# Reshaping a minibinder against a VOC family protein

The binder covers a patch of its target, a VOC family protein from Gammaproteobacteria, where loops and strands present a tryptophan and a phenylalanine, flanked by charged side chains.

Target: MVGSLGDCMASFAYVTLQVGDIPRVRDWYVEVVGLHLERETAGQIAVLRGEGGCRLCLESGPPVSEPSRVDLLFEVASVDETHARLVRRGATFWRGPTDELYGHRNAILFDPVGHKVEFFERLAET

Starting binder, 64 residues: MSEIDRLLAQLPPDDAAGFRRLIDQVENSNPAGSDFATRELKTIVRQMRYFVREHRQEVARAAR

Folding the sequences together gives this model.
Amino acid sequence: MVGSLGDCMASFAYVTLQVGDIPRVRDWYVEVVGLHLERETAGQIAVLRGEGGCRLCLESGPPVSEPSRVDLLFEVASVDETHARLVRRGATFWRGPTDELYGHRNAILFDPVGHKVEFFERLAET
Amino acid sequence: MSEIDRLLAQLPPDDAAGFRRLIDQVENSNPAGSDFATRELKTIVRQMRYFVREHRQEVARAAR
Repeated sequence: MVGSLGDCMASFAYVTLQVGDIPRVRDWYVEVVGLHLERETAGQIAVLRGEGGCRLCLESGPPVSEPSRVDLLFEVASVDETHARLVRRGATFWRGPTDELYGHRNAILFDPVGHKVEFFERLAET
Repeated sequence: MSEIDRLLAQLPPDDAAGFRRLIDQVENSNPAGSDFATRELKTIVRQMRYFVREHRQEVARAAR
């Protein structure tokens, strides 16, 4: 029997954002979020990969008119440690570490285009 | 009263505090009127206008 999950399940592979300045946005996600540059075609596309295989693609083009309507969530081992490290490196968070009613602890900032970026961790199970 | 001040006054307190932190960082780390600071503040102002618009819509819906 070929793989048991071969019939109807889709894999979530990529999210693509159009940005006006690929090198600036790419460097921000590498340095602040810790994504790895997987491949790049200068002036056209940069493909970034996180732990666990999720990919963020940046391609040349005008950003959405309201970038803060895009909300990207990145799971980390410790929101407090991530926040402290990034603040020491000069980042400013729109919201510092906070517990949410839905069982996450998070901290929120904006990328260079204005997309919302959240670092989160799951709180202890109920 | 500046546009920044007017926008901050129209936001919920927690949102306003977040934007105040962003604005303070830009202004405290850069010469007034520098190209970098000007660009960063314009981005923050655009974001605040969006958040004010969303807040106004929430208030209007709750009043119906």

The binder's second helix lays D15, F19 and L22 against target W94, while its third brings Q47 and F51 to target F110. Toward the edges, binder E40, R53 and E54 form salt bridges with target R24, E66 and R69, respectively.

Every structure and outcome here is a computer prediction, with nothing measured. Each step edits the binder and compares the result with the working design, the best so far.

## Step 1: F19L and R21K

In the second helix, F19 rests on target W94, and R21 hydrogen-bonds to the backbone of target F93 and W94. The variant ranks lower and has no reliable placement on the target. Both edits look conservative, but leucine lacks the aromatic face and lysine the branched array of hydrogen-bond donors. Either loss could matter.

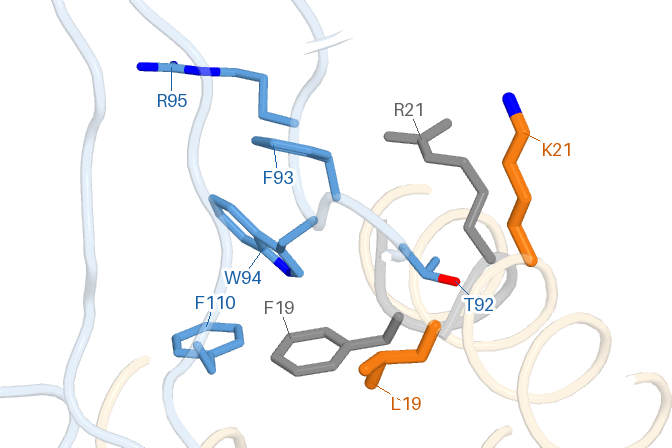
R21K and F19L overlaid on the earlier pose near target F93 and W94, with old side chains gray, new ones orange and target residues blue. Each close-up shows one of several predicted models, with close polar atoms joined by dashes; the text follows the consensus of the predictions, so the two can differ.

## Step 2: E40W and R46Y

In the third helix, E40 pairs with target R24, while R46 only grazes target S65, P67 and V113. With aromatics at both positions, the design ranks lower and its pose is uncertain. Losing the salt bridge or adding bulk might be responsible.

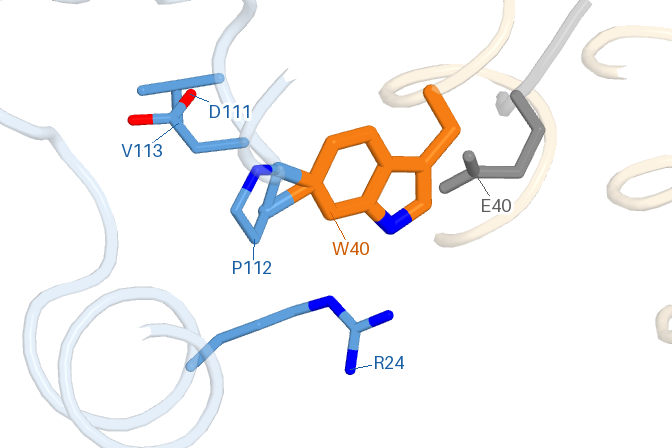
E40W beside target R24, D111, P112 and V113.

## Step 3: R21E

This time R21, the partner of the target's F93 and W94 backbone, changes alone. The result ranks lower, without a dependable pose. Glutamate cannot donate hydrogen bonds to backbone carbonyls, which suggests that arginine's donors help seat this helix.

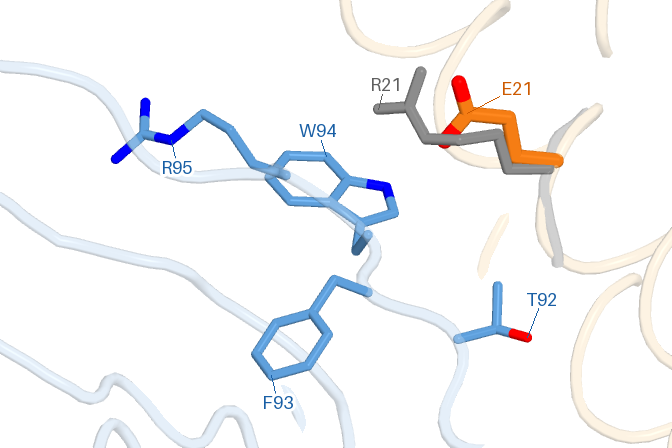
R21E overlaid on the earlier pose, with target T92 through R95.

## Step 4: E40D and Q47I

One edit shortens E40, the acid paired with target R24. The other replaces Q47, which lies against target F110 and hydrogen-bonds to the backbone of target G114. The pair ranks higher and becomes the working design.

I47 packs against target S68, F110 and G114, D40 has no stable contact, and binder F36 now leans on target E31, V32 and R89. A branched hydrocarbon beside F110 may be worth more than the lost polar bonds, though neither edit is tried alone.

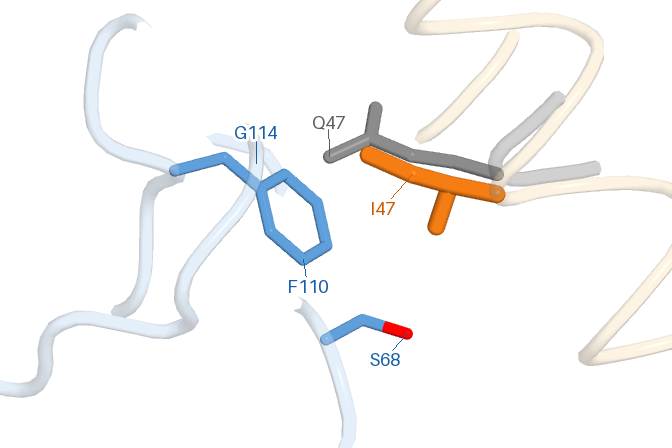
Q47I among target S68, F110 and G114.

## Step 5: A37E and F51D

Both edits add acids to the third helix, where A37 brushes target G90 and F51 sits against target W94 and F110. This design ranks far lower, and no convincing complex emerges. A charge facing aromatic rings is the likelier problem, since burying a carboxylate is costly, but A37E may contribute.

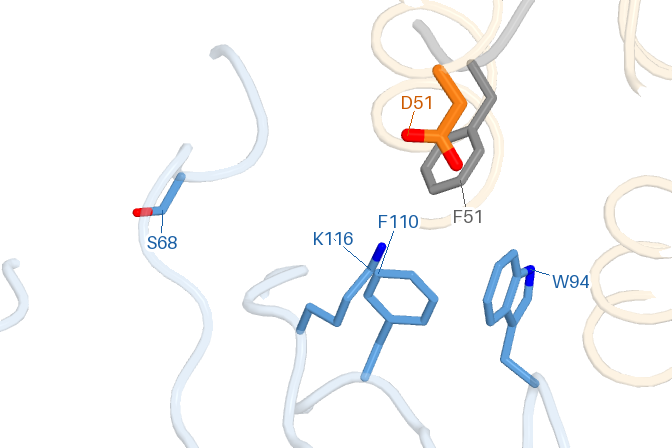
F51D with target S68, W94, F110 and K116.

## Step 6: R21F and S34Q

R21 bonds to the backbone of target F93 and W94, and S34, in a binder loop, to that of target R89. Replacing both ranks far lower and leaves the pose unresolved. Phenylalanine has no side-chain donor, consistent with step 3, although the longer glutamine could also disturb the loop's bond.

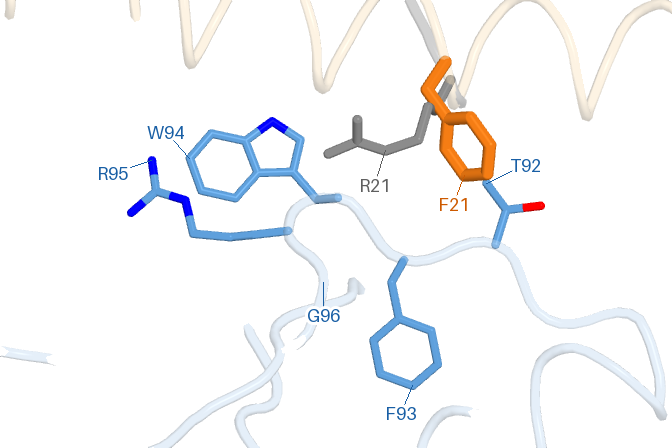
R21F overlaid on the earlier pose, along target T92 through G96.

## Step 7: N28R

Binder N28, late in the second helix, has no regular partner on the target. The variant ranks about the same and is not kept. Despite its reach, arginine finds no partner either.

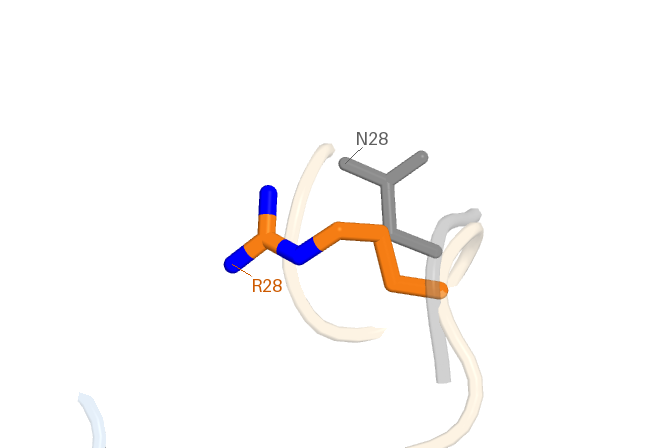
N28R, with no target residue close enough to draw.

## Step 8: E58A

E58, in the third helix, makes no lasting target contact. Trimming it leaves the ranking essentially unchanged, so the working design stands. Alanine is also free of the target, suggesting this charge adds little to the interface.

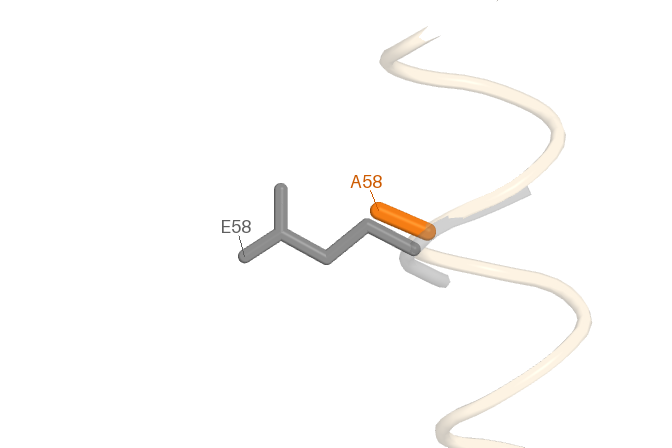
E58A, shown without any nearby target residue.

## Step 9: L22D and F36Y

L22 nestles against target T92, W94 and F110. F36 contacts target E31, V32, R89 and A91, with a backbone hydrogen bond to target W28. The variant ranks far lower, with no trustworthy pose. Aspartate probably suits leucine's greasy surroundings poorly, though the added tyrosine hydroxyl cannot be ruled out.

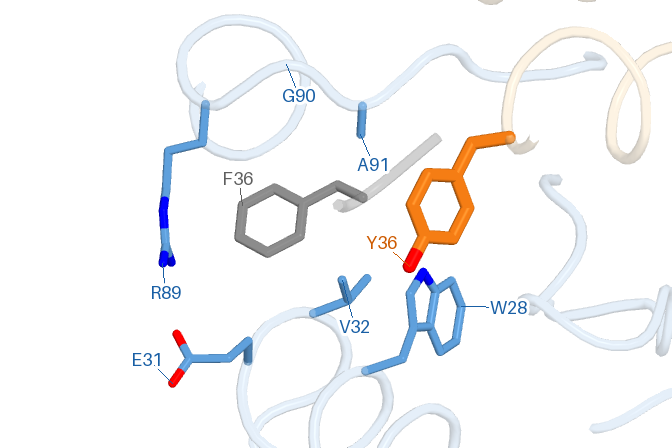
F36Y overlaid on the earlier pose, near target W28, E31, V32 and R89.

## Step 10: L22R and E54D

L22, against target T92, W94 and F110, now takes a positive charge, while E54, by now only skimming target R69, is shortened. Together they rank far lower, and the binder's placement is uncertain. With step 9, this suggests that position 22 tolerates neither charge, although each test includes a second edit.

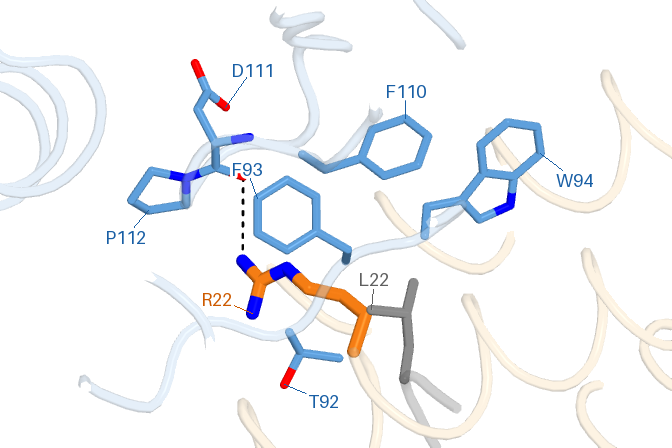
L22R facing target T92, W94 and F110.

## Step 11: Q25S and N30Y

Q25, in the second helix, rests against target T92, while loop residue N30 has no consistent contact. The combination ranks far higher and is carried forward.

S25 keeps the packing and adds a hydrogen bond to target T92, whereas Y30 gains no steady partner. Elsewhere, binder D40 forms a salt bridge with target R24, binder R39 packs against that same arginine, and binder F36 leaves target E31, V32 and R89. The small serine may let the helix settle differently, but the credit belongs to the pair.

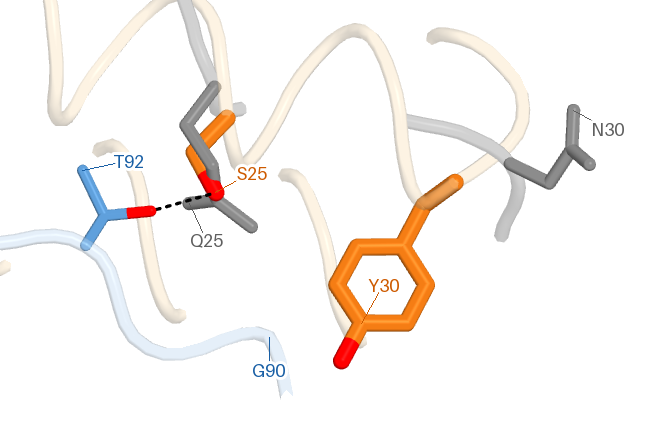
Q25S and N30Y with target G90 and T92.

## Step 12: D15W and F19Y

D15 and F19 both lie against target W94, and D15 also pairs with target R95 at this stage. Enlarging both ranks far lower, with no settled pose. Crowding around W94 and loss of the salt bridge are both plausible causes.

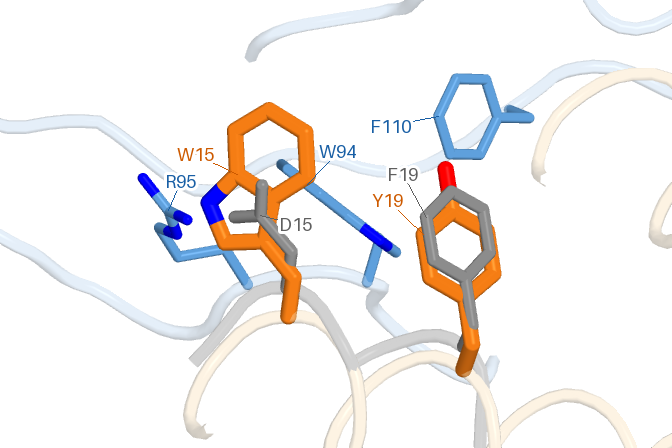
D15W and F19Y overlaid on the earlier pose, beside target W94, R95 and F110.

## Step 13: Q57A

Q57, in the third helix, has no stable hold on the target. The alanine version ranks level with the working design and is set aside. It makes no contact either, so this position appears to lie outside the interface.

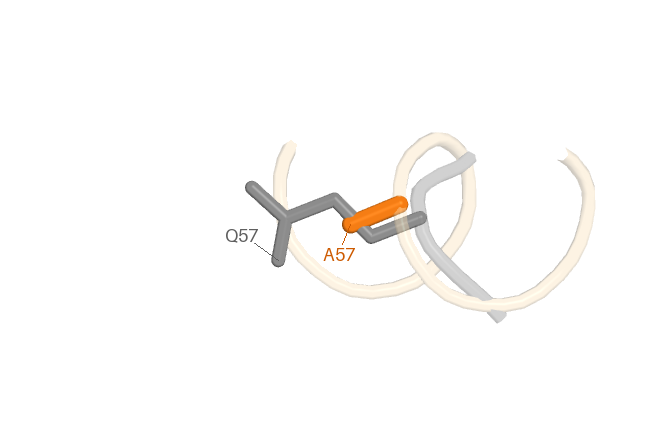
Q57A, with no target residue within drawing range.

## Step 14: N28R and S29T

Neither N28 nor S29, at the end of the binder's second helix, regularly meets the target. The edited design ranks much the same and is not adopted. Both replacements also stay unengaged, which probably explains the indifference.

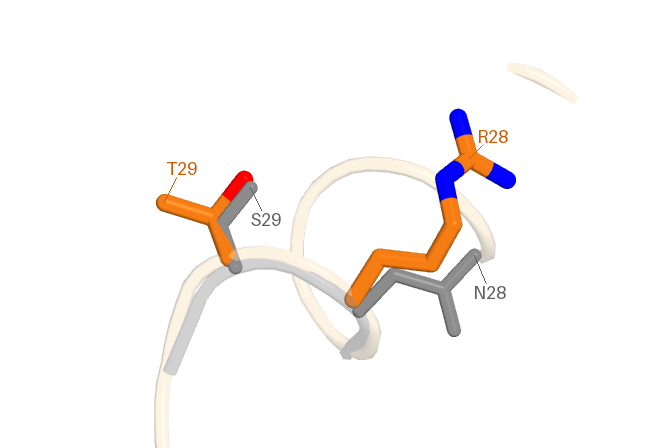
N28R and S29T, with no target residue near enough to show.

## Step 15: F36E

F36, early in the third helix, has lacked steady target contacts since step 11. With glutamate here, the design ranks higher and becomes the working design. E36 has no steady contact either, so contacts do not explain the gain. Perhaps an unengaged position is better served by a polar, helix-friendly residue than by an exposed ring.

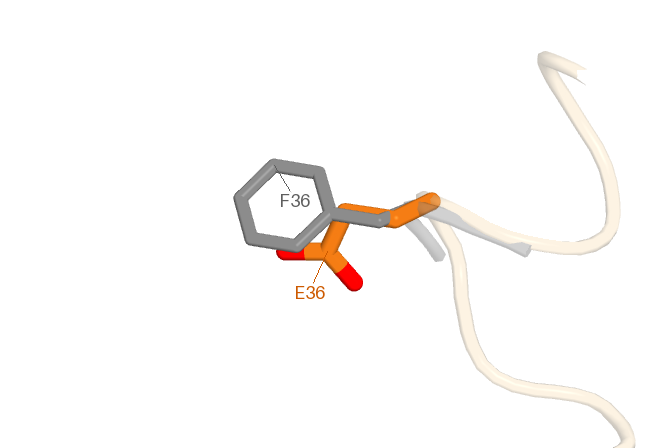
F36E, with no target residue in close range.

## Step 16: R39E

R39, in the third helix, packs against target R24 despite their shared positive charge. Reversing the binder's charge ranks lower. E39 hardly reaches R24, and binder R46 loses its packing against target P67. Arginines can stack on one another, and that fit may count for more here than an opposite charge that forms no salt bridge.

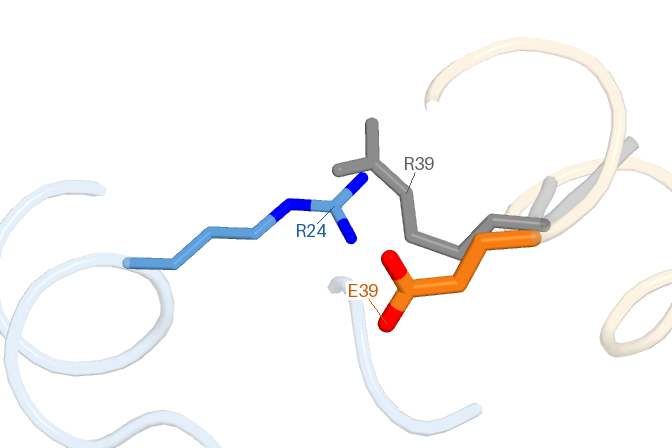
R39E beside target R24.

## Step 17: N28R

Binder N28 still has no regular contact in the updated working design. Arginine again ranks about the same and is left out. It now brushes target T92, apparently too lightly to matter.

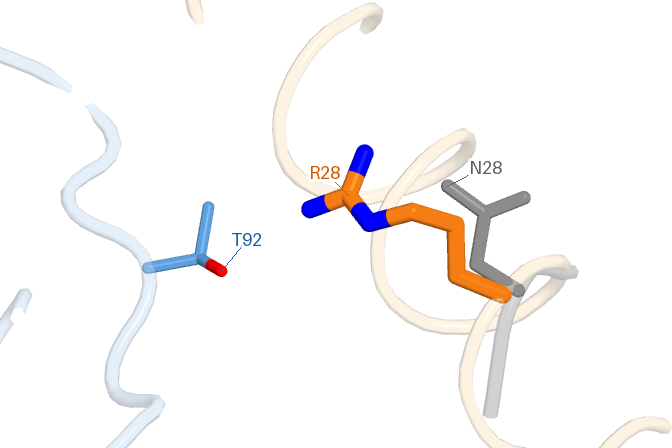
N28R near target T92.

## Step 18: D24A

Binder D24, in the second helix, makes no persistent target contact. Removing its charge yields a comparable ranking, and the edit is not kept. A24 stays clear of the target. Elsewhere, binder E54 pairs with target R69, binder R53 comes near that same positive charge, and binder Y50 slips off target E66. These shifts may offset one another.

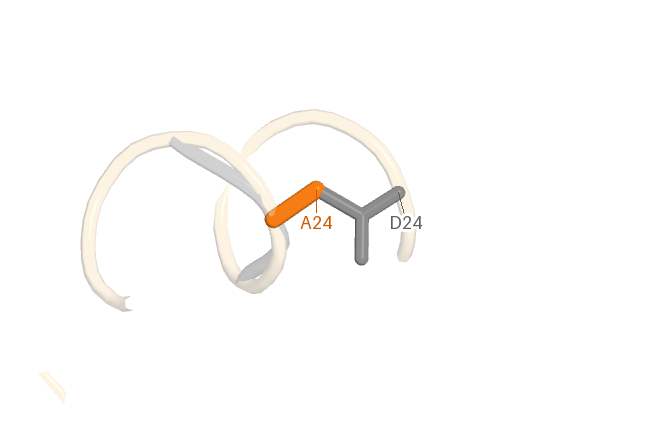
D24A, with no target residue close enough to appear.

## Step 19: T38V and E58A

T38 and E58 both sit in the third helix without steady target partners. The variant ranks on a par with the working design, which is retained. Neither new side chain engages the target, in keeping with step 8.

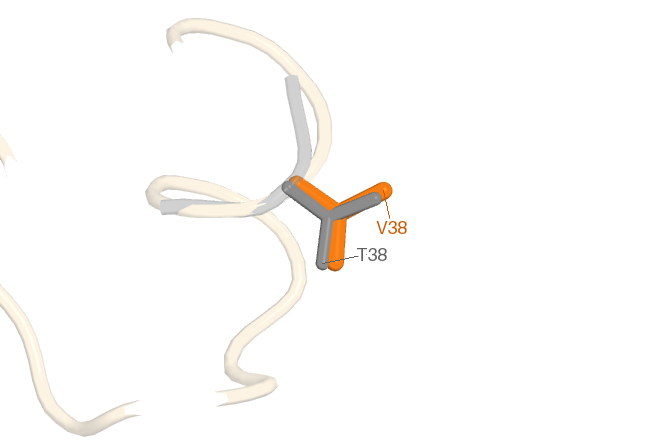
T38V, drawn without any neighboring target residue.

## The resulting design

The best design is that of step 15, carrying Q25S, N30Y, F36E, E40D and Q47I. It ranks far higher than the start, and its interface is predicted with confidence.

Final binder: MSEIDRLLAQLPPDDAAGFRRLIDSVENSYPAGSDEATRDLKTIVRIMRYFVREHRQEVARAAR

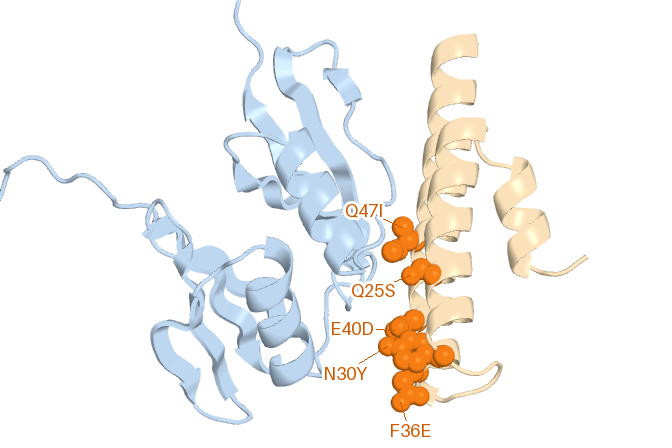
The final complex, with the target pale blue, the binder pale orange and side chains that differ from the start as orange spheres.

## What this target wants

The predictions favor a hydrophobic center over target W94 and F110, supplied by binder F19, L22, I47 and F51, with D15 also resting on W94. Beside it, they favor arginine at binder position 21 for the backbone of target F93 and W94, and a small hydrogen-bonding serine at 25 for target T92. S25 and I47 each arrived with a companion edit, so their individual worth is inferred.

At the edges, the preferred model sets binder R39 and the acidic D40 against target R24. Binder R46 meets target S65 and P67, Y50 lies over target E66 and R69, and R53 pairs with target E66. Binder position 36, once out of contact, does better as glutamate than phenylalanine, while the edits tried at 24, 28, 29, 38, 57 and 58 make little difference.

The clearest things to avoid, according to the predictions, are glutamate at binder positions 21 and 39, each tested alone. Paired edits also argue against other replacements of R21, charges at 22 or 51, and enlarging 15 and 19 together.